# Minibinder variants against Photosystem I reaction center subunit IV

Target, Photosystem I reaction center subunit IV from *Prochlorococcus marinus*: MAISKGDKVRIRREESYWHNEVGTVASVDTTGKYGVLVRFEKTNYFGMQGTDNGNLTNSFAESELDRA

Starting minibinder, 86 residues: SLHERRVAVVAKALKEALDYVEKNPSPEQGEQLKLIGRIIEQLKKYAANPKSGERLDLLMMNVGIFFQIHVGEEIAAELLEEYNNN

A model of the two together, with the target as the first chain:
């Protein structure tokens, strides 16, 4: 099944700060290469600007994500 | 070249990250150093391959996030701007 908002996903991008960590899909935009926005709770309070509800977010391709 | 200049920006940022971690010890220091070490190894690989621009961009994004989380949002923005403006 396609990745959708609310899914738990593990980050497989080797360059990512969150490599092998789990985040929650916040939105999916199918028009871009990195259209899956993922929210991370583990890192939530240092870098507050550019965050969703105080959590850090980053965008990934579906191919960089495993369902957790 | 653009590749070489961008590699230099990442290298400069990593040197600053190491300096910061040394001067600001925390319970997370071991994990911070492990993250920096991983980035250094990835940078060495991408520096050797001028065709690795996309991977280098992703690596610089990780560096920016590291600074945003552990150092400061303003310095993270400055480093990313320097990377993108070359």
């Amino acid at each position: 099944m396609a990745i959708s908002k609310g899914d738990k996903v593990r980050i497989r991008r080797e360059e990512s700060y969150w490599h092998n960590e789990v985040g929650t899909v916040a939105s999916v935009d199918t028009t871009g290469k990195y259209g899956v926005l993922v929210r991370f709770e583990k890192t939530n309070y240092f870098g507050m600007q550019g965050t969703d509800n105080g959590n850090l977010t980053n965008s990934f391709a579906e191919s960089e994500l495993d369902r957790a | 070249s653009l590749h070489e200049r961008r590699v230099a920006v990442v290298a400069k940022a990593l040197k600053e990250a190491l300096d910061y971690v040394e001067k600001n010890p925390s319970p997370e220091q071991g994990e911070q150093l492990k993250l920096i070490g991983r980035i250094i190894e990835q940078l060495k690989k991408y520096a050797a391959n001028p065709k690795s621009g996309e991977r280098l961009d992703l690596l610089m994004m990780n560096v920016g996030i590291f600074f945003q989380i552990h150092v400061g949002e303003e310095i993270a923005a400055e480093l990313l701007e320097e990377y993108n403006n070359n």

The site centers on a target loop from Arg13 to Trp18, faced by the binder's second and third helices. Binder Leu35, Ile65, Ile69 and His70 surround target Tyr17, while binder Tyr46, Arg55, Leu58, Leu59 and Asn62 engage target Glu15. Binder Glu54 reaches target Lys33 and Tyr34.

All structures and binding effects here are computed and would need experimental confirmation. Every edit is in the binder, and each variant is compared with its parent, the best design so far.

## Glutamine 42 to lysine

The predicted effect of glutamine 42 to lysine on binding is strongly negative. The parent's glutamine, in helix 2, hydrogen bonds to the backbone of target Glu14. Lysine might seem suited to this acidic stretch, but the variant yields no reliable complex, so contacts cannot explain the loss. The starting design remains the parent.

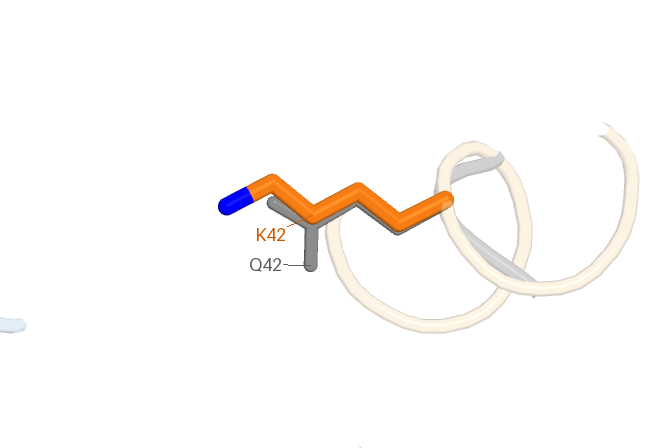
Glutamine 42 (gray) to lysine (orange), with the parent overlaid on the new pose; target residues, blue in other close-ups, are too distant to draw. In every panel, a dashed line is a polar contact in that particular model; some don't hold up in repeat predictions, and the text doesn't count them.

## Isoleucine 65 to tryptophan, isoleucine 69 to tryptophan, glutamate 73 to asparagine

These edits, compared with the parent, produce much looser predicted binding. Both helix 3 isoleucines rest against target Tyr17, whereas Glu73 in helix 4 only grazes target Gln49. The variant cannot be placed confidently and is dropped. Two bulky indoles may crowd the tyrosine, although neither is tested alone.

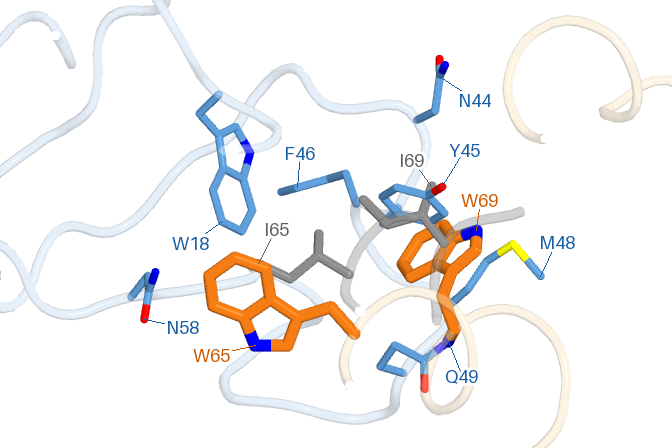
Isoleucines 65 and 69 to tryptophan, with target residues including Trp18, Tyr45 and Phe46.

## Isoleucine 39 to tryptophan, lysine 45 to arginine, glutamine 68 to glutamate

In this binder, the combination boosts predicted binding. Two helix 2 positions that lacked stable contacts join the interface: Trp39 lies against target Tyr17 and hydrogen bonds to the Glu15 backbone, while Arg45 forms a salt bridge with target Glu14. Position 68 trades glancing contacts with target Gly47 and Leu56 for packing against Gln49.

Binder Phe66 and His70 also gain packing against target Tyr17, although binder Asn62 loses some contacts. An indole offers both a broad face and a hydrogen bond donor, which plausibly suits this loop, but the credit cannot be divided. All three edits carry forward.

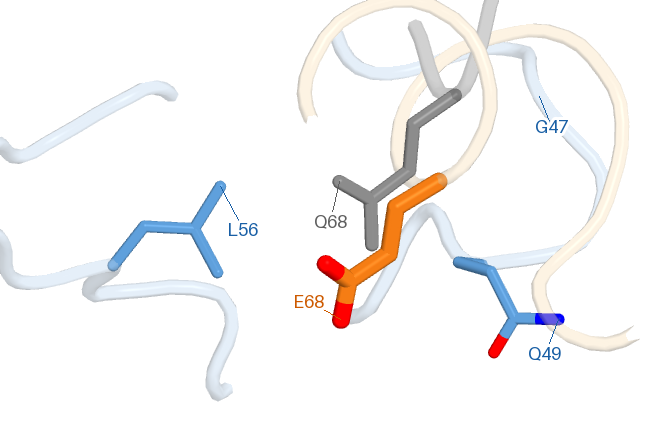
Glutamine 68 to glutamate, with target Gly47, Gln49 and Leu56.

## Arginine 38 to histidine, glutamate 54 to leucine, glutamate 73 to leucine

The computed effect of these edits on binding is strongly negative. His38 keeps the arginine's hydrogen bond to the target backbone at Glu14 but not at Ser16. Leu54 loses the salt bridge to target Lys33 and the hydrogen bond to Tyr34, while position 73 has little contact to lose. The pose shifts, perhaps because polar anchors are missing, and the parent stays.

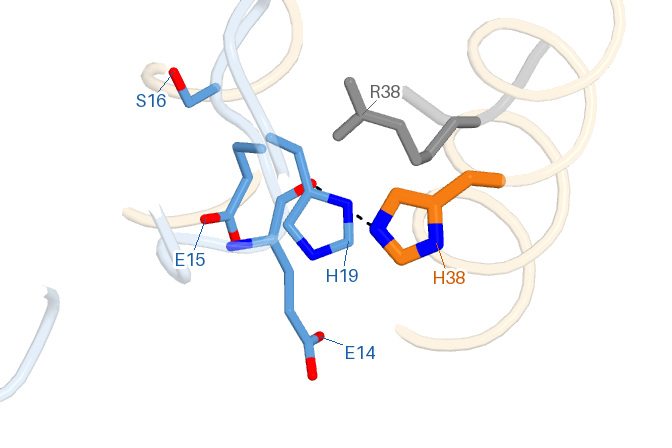
Arginine 38 to histidine, with target Glu14, Glu15, Ser16 and His19.

## Tryptophan 39 to phenylalanine, asparagine 62 to glutamate, glutamate 68 to serine

Relative to the parent, this set produces much looser modelled binding. Phe39 cannot donate the indole's hydrogen bond to the backbone of target Glu15 and no longer covers Tyr17. In a shifted pose, Glu62 gains a salt bridge with target Arg13, and Ser68 hydrogen bonds to target Asn55. These gains apparently fail to compensate, and the set is dropped.

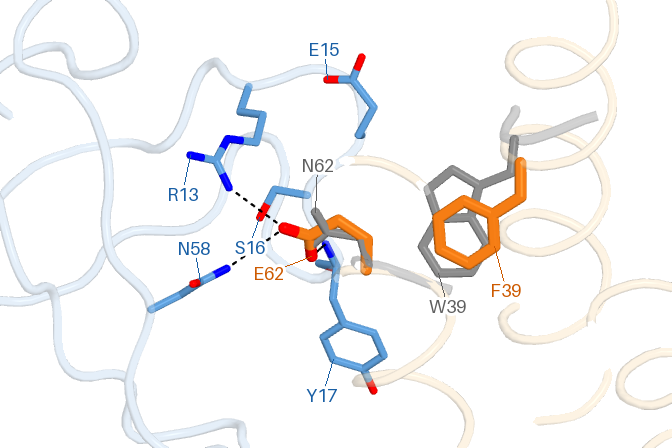
Asparagine 62 to glutamate and tryptophan 39 to phenylalanine, with target residues including Arg13, Glu15 and Tyr17.

## Glutamine 42 to tyrosine, glutamate 68 to serine, histidine 70 to leucine

In this binder, these edits sharply reduce predicted binding. The parent residues contact target Glu14 and Glu15, Gln49, and Tyr17, respectively. Leucine cannot reproduce the histidine's hydrogen bond, and Tyr42 may be too bulky, but without a dependable pose both explanations are tentative. The parent is retained.

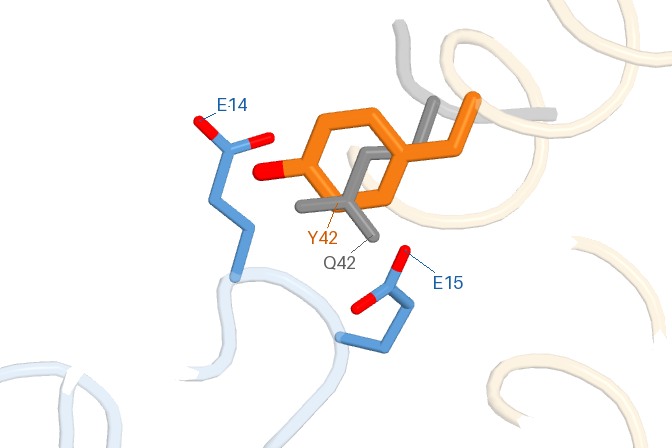
Glutamine 42 to tyrosine, with target Glu14 and Glu15.

## Histidine 3 to phenylalanine, valine 10 to isoleucine, glutamate 68 to arginine

The predicted effect of this combination on binding is roughly neutral. Positions 3 and 10, in helix 1, make no lasting target contact before or after. As the pose shifts, Arg68 replaces packing against target Gln49 with contacts to Asn55 and the Asn53 backbone. Position 68 thus appears to tolerate either charge. The parent is unchanged.

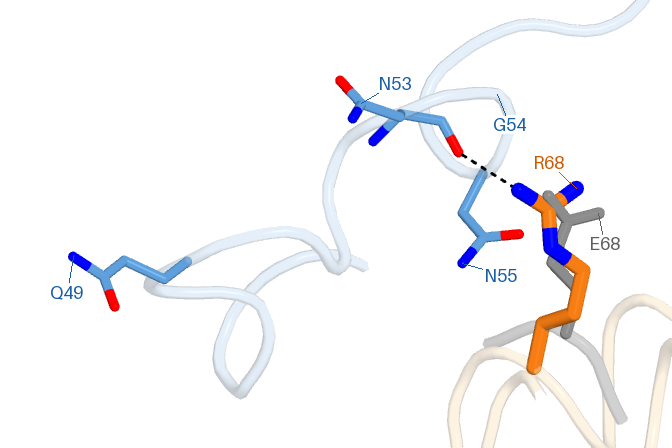
Glutamate 68 to arginine, with target Gln49, Asn53, Gly54 and Asn55.

## Arginine 38 to isoleucine, glutamine 42 to tyrosine, asparagine 62 to glutamate

Compared with the parent, these edits produce far looser computed binding. Each removes hydrogen bonding to the target backbone: position 38 to Glu14 and Ser16, 42 to Glu14, and 62 to Tyr17. Glu62 again pairs with target Arg13, but the binder moves and its Trp39 leaves target Tyr17. The combined losses probably outweigh that salt bridge, and the parent stays.

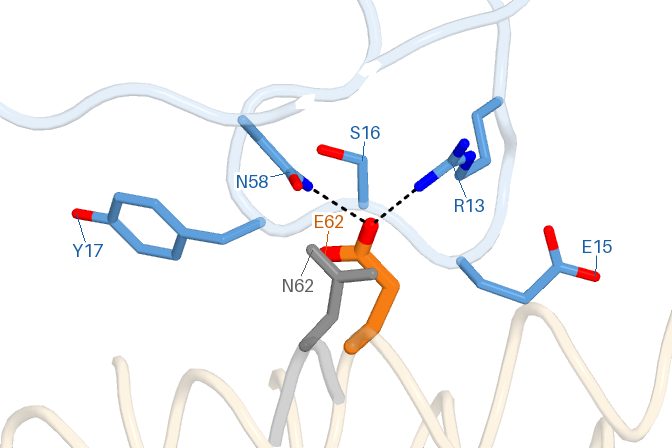
Asparagine 62 to glutamate, with target Arg13, Glu15, Ser16, Tyr17 and Asn58.

## Glutamine 42 to asparagine, arginine 45 to tyrosine, histidine 70 to glutamate

Here the edits greatly reduce predicted binding. The shorter Asn42 keeps the hydrogen bond but loses packing against target Glu14 and Glu15, and Tyr45 gives up the salt bridge to target Glu14. Glu70 retains contact with target Tyr17 and adds Asn44 and Gly47, though partly burying its charge could be costly. None is kept.

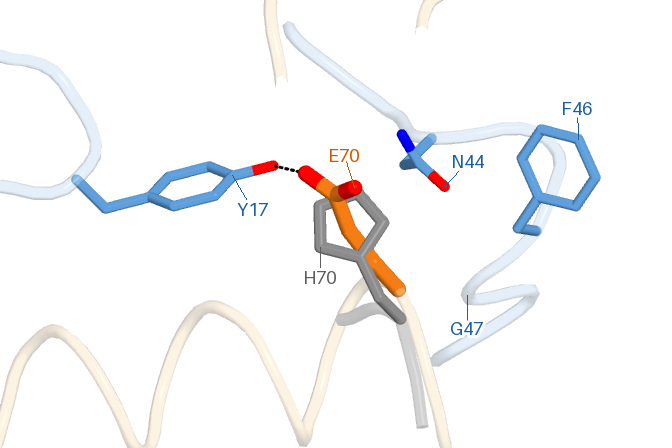
Histidine 70 to glutamate, with target Tyr17, Asn44, Phe46 and Gly47.

## Histidine 70 to phenylalanine

The modelled effect of histidine 70 to phenylalanine on binding is strongly negative. Histidine both touches and hydrogen bonds to target Tyr17, whereas the variant has no trustworthy pose. Phenylalanine lacks ring nitrogens, so this single edit suggests that an aromatic ring alone is insufficient. His70 is retained.

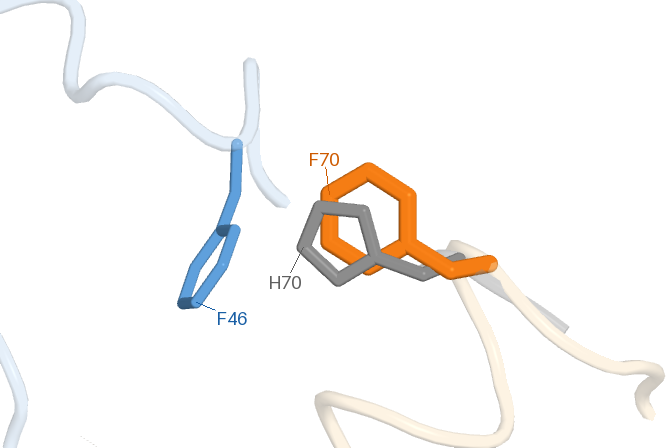
Histidine 70 to phenylalanine, with the parent overlaid on the new pose and target Phe46 shown.

## Glutamate 28 to valine, tryptophan 39 to lysine, arginine 55 to aspartate

Against the parent, this set produces much looser predicted binding. Glu28 has no stable target contact, but Trp39 and Arg55 both engage target Glu15. Removing the indole and replacing a salt bridge partner with a like charge are plausible causes, although no reliable complex emerges. The set is dropped.

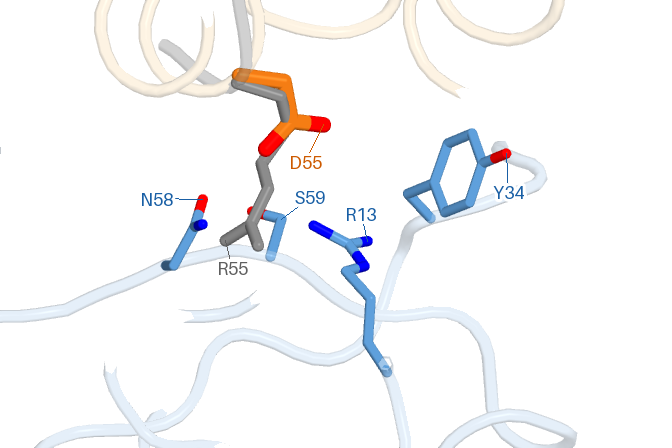
Arginine 55 to aspartate, with the parent overlaid on the new pose beside target Arg13, Tyr34, Asn58 and Ser59.

## Glutamate 54 to tryptophan

In this binder, glutamate 54 to tryptophan sharply reduces computed binding. The parent's carboxylate links helix 3 to target Lys33 and Tyr34, and the variant cannot be positioned with confidence. Lost charge pairing, added bulk or both may be responsible. Glu54 stays.

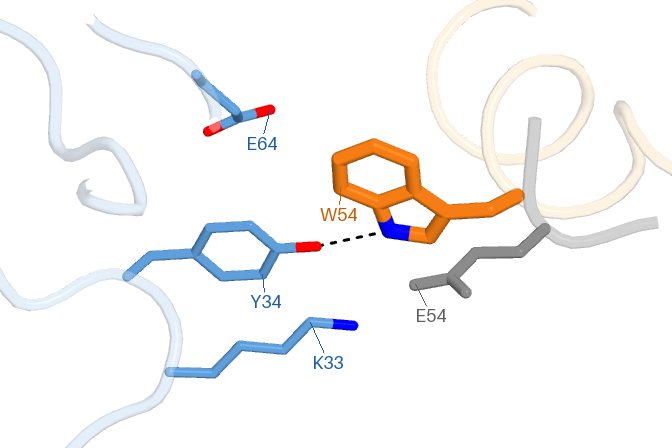
Glutamate 54 to tryptophan, with target Lys33, Tyr34 and Glu64.

## Glutamine 42 to leucine, leucine 58 to isoleucine, glycine 72 to serine

The predicted effect of these edits on binding is positive. Leu42 loses the hydrogen bond but still lies against target Glu14 and Glu15, suggesting that a medium-sized, uncharged fit matters more here. Ile58 preserves packing against target Arg13 and Glu15, and loop position 72 remains without stable contact. Binder Arg55 gains a salt bridge to target Glu64 while approaching the like-charged Arg13. No edit is isolated, and all three carry forward.

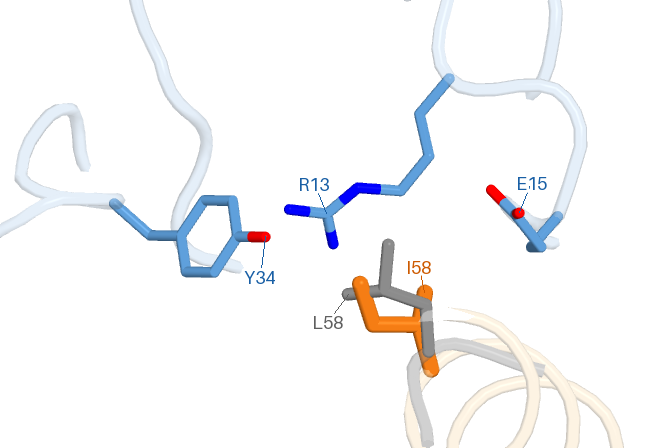
Leucine 58 to isoleucine, with target Arg13, Glu15 and Tyr34.

## Methionine 61 to glutamate

Methionine 61 to glutamate, compared with the parent, produces slightly tighter predicted binding. The helix 3 methionine has no persistent target contact, and glutamate only brushes target Asn58, so contacts do little to explain the gain. The edit is kept.

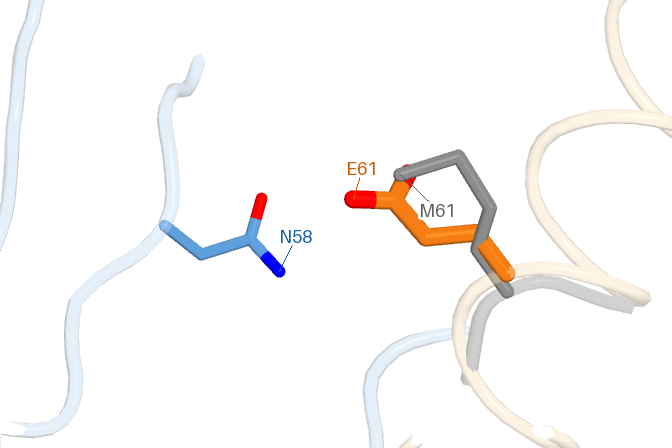
Methionine 61 to glutamate, with target Asn58.

## Glutamate 54 to glutamine, isoleucine 69 to threonine, histidine 70 to phenylalanine

In this binder, the combination greatly reduces modelled binding. Neutral Gln54 loses the bonds to target Lys33 and Tyr34. Thr69 and Phe70 leave target Tyr17 for a patch around Tyr45 and Gln49, and binder Leu35 also leaves Tyr17 as the pose shifts. The result agrees with earlier losses at positions 54 and 70, and the parent stays.

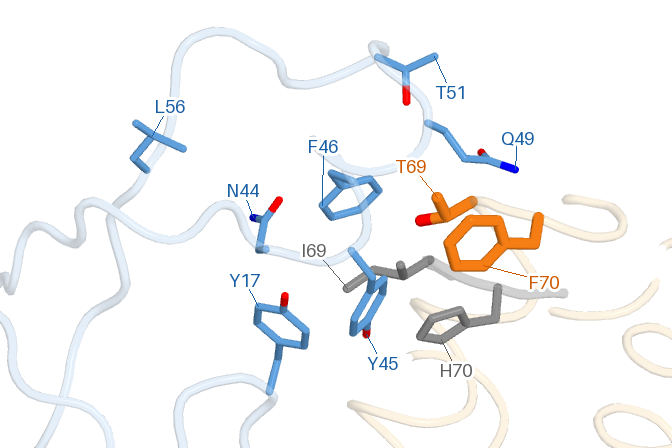
Isoleucine 69 to threonine and histidine 70 to phenylalanine, with target residues including Tyr17, Tyr45, Phe46 and Gln49.

## Final design and site preferences

The best design carries Trp39, Leu42, Arg45, Ile58, Glu61, Glu68 and Ser72, and is predicted to bind far better than the start, with a confidently modelled interface.

Final sequence: SLHERRVAVVAKALKEALDYVEKNPSPEQGEQLKLIGRWIELLKRYAANPKSGERLDILMENVGIFFEIHVSEEIAAELLEEYNNN

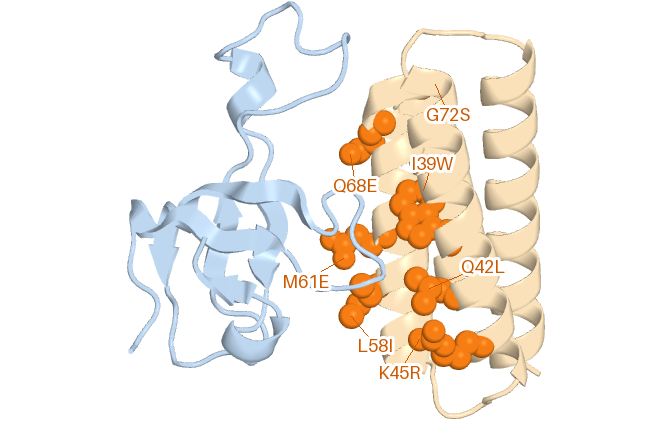
The final complex, with the target pale blue, the binder pale orange and side chains that differ from the start as orange spheres.

The predictions favor enclosing target Tyr17 with aliphatic side chains at binder positions 35, 65 and 69, phenylalanine at 66, and hydrogen-bonding rings at 39 and 70, namely tryptophan and histidine. Around target Glu14 and Glu15, they favor arginines at 45 and 55, tyrosine at 46, and medium-sized hydrophobic residues at 42, 58 and 59. Binder Arg38 and Asn62 hold the loop's backbone, and a carboxylate at 54 pairs with target Lys33 and Tyr34.

Single edits argue most directly against lysine at 42, tryptophan at 54 and phenylalanine at 70. Combined edits also caution against tryptophans at 65 and 69, acids at 55 and 62, and replacing Arg38 or Trp39. Contacts gained toward target Tyr45 and Phe46 do not rescue predicted binding when the hold on the central loop loosens.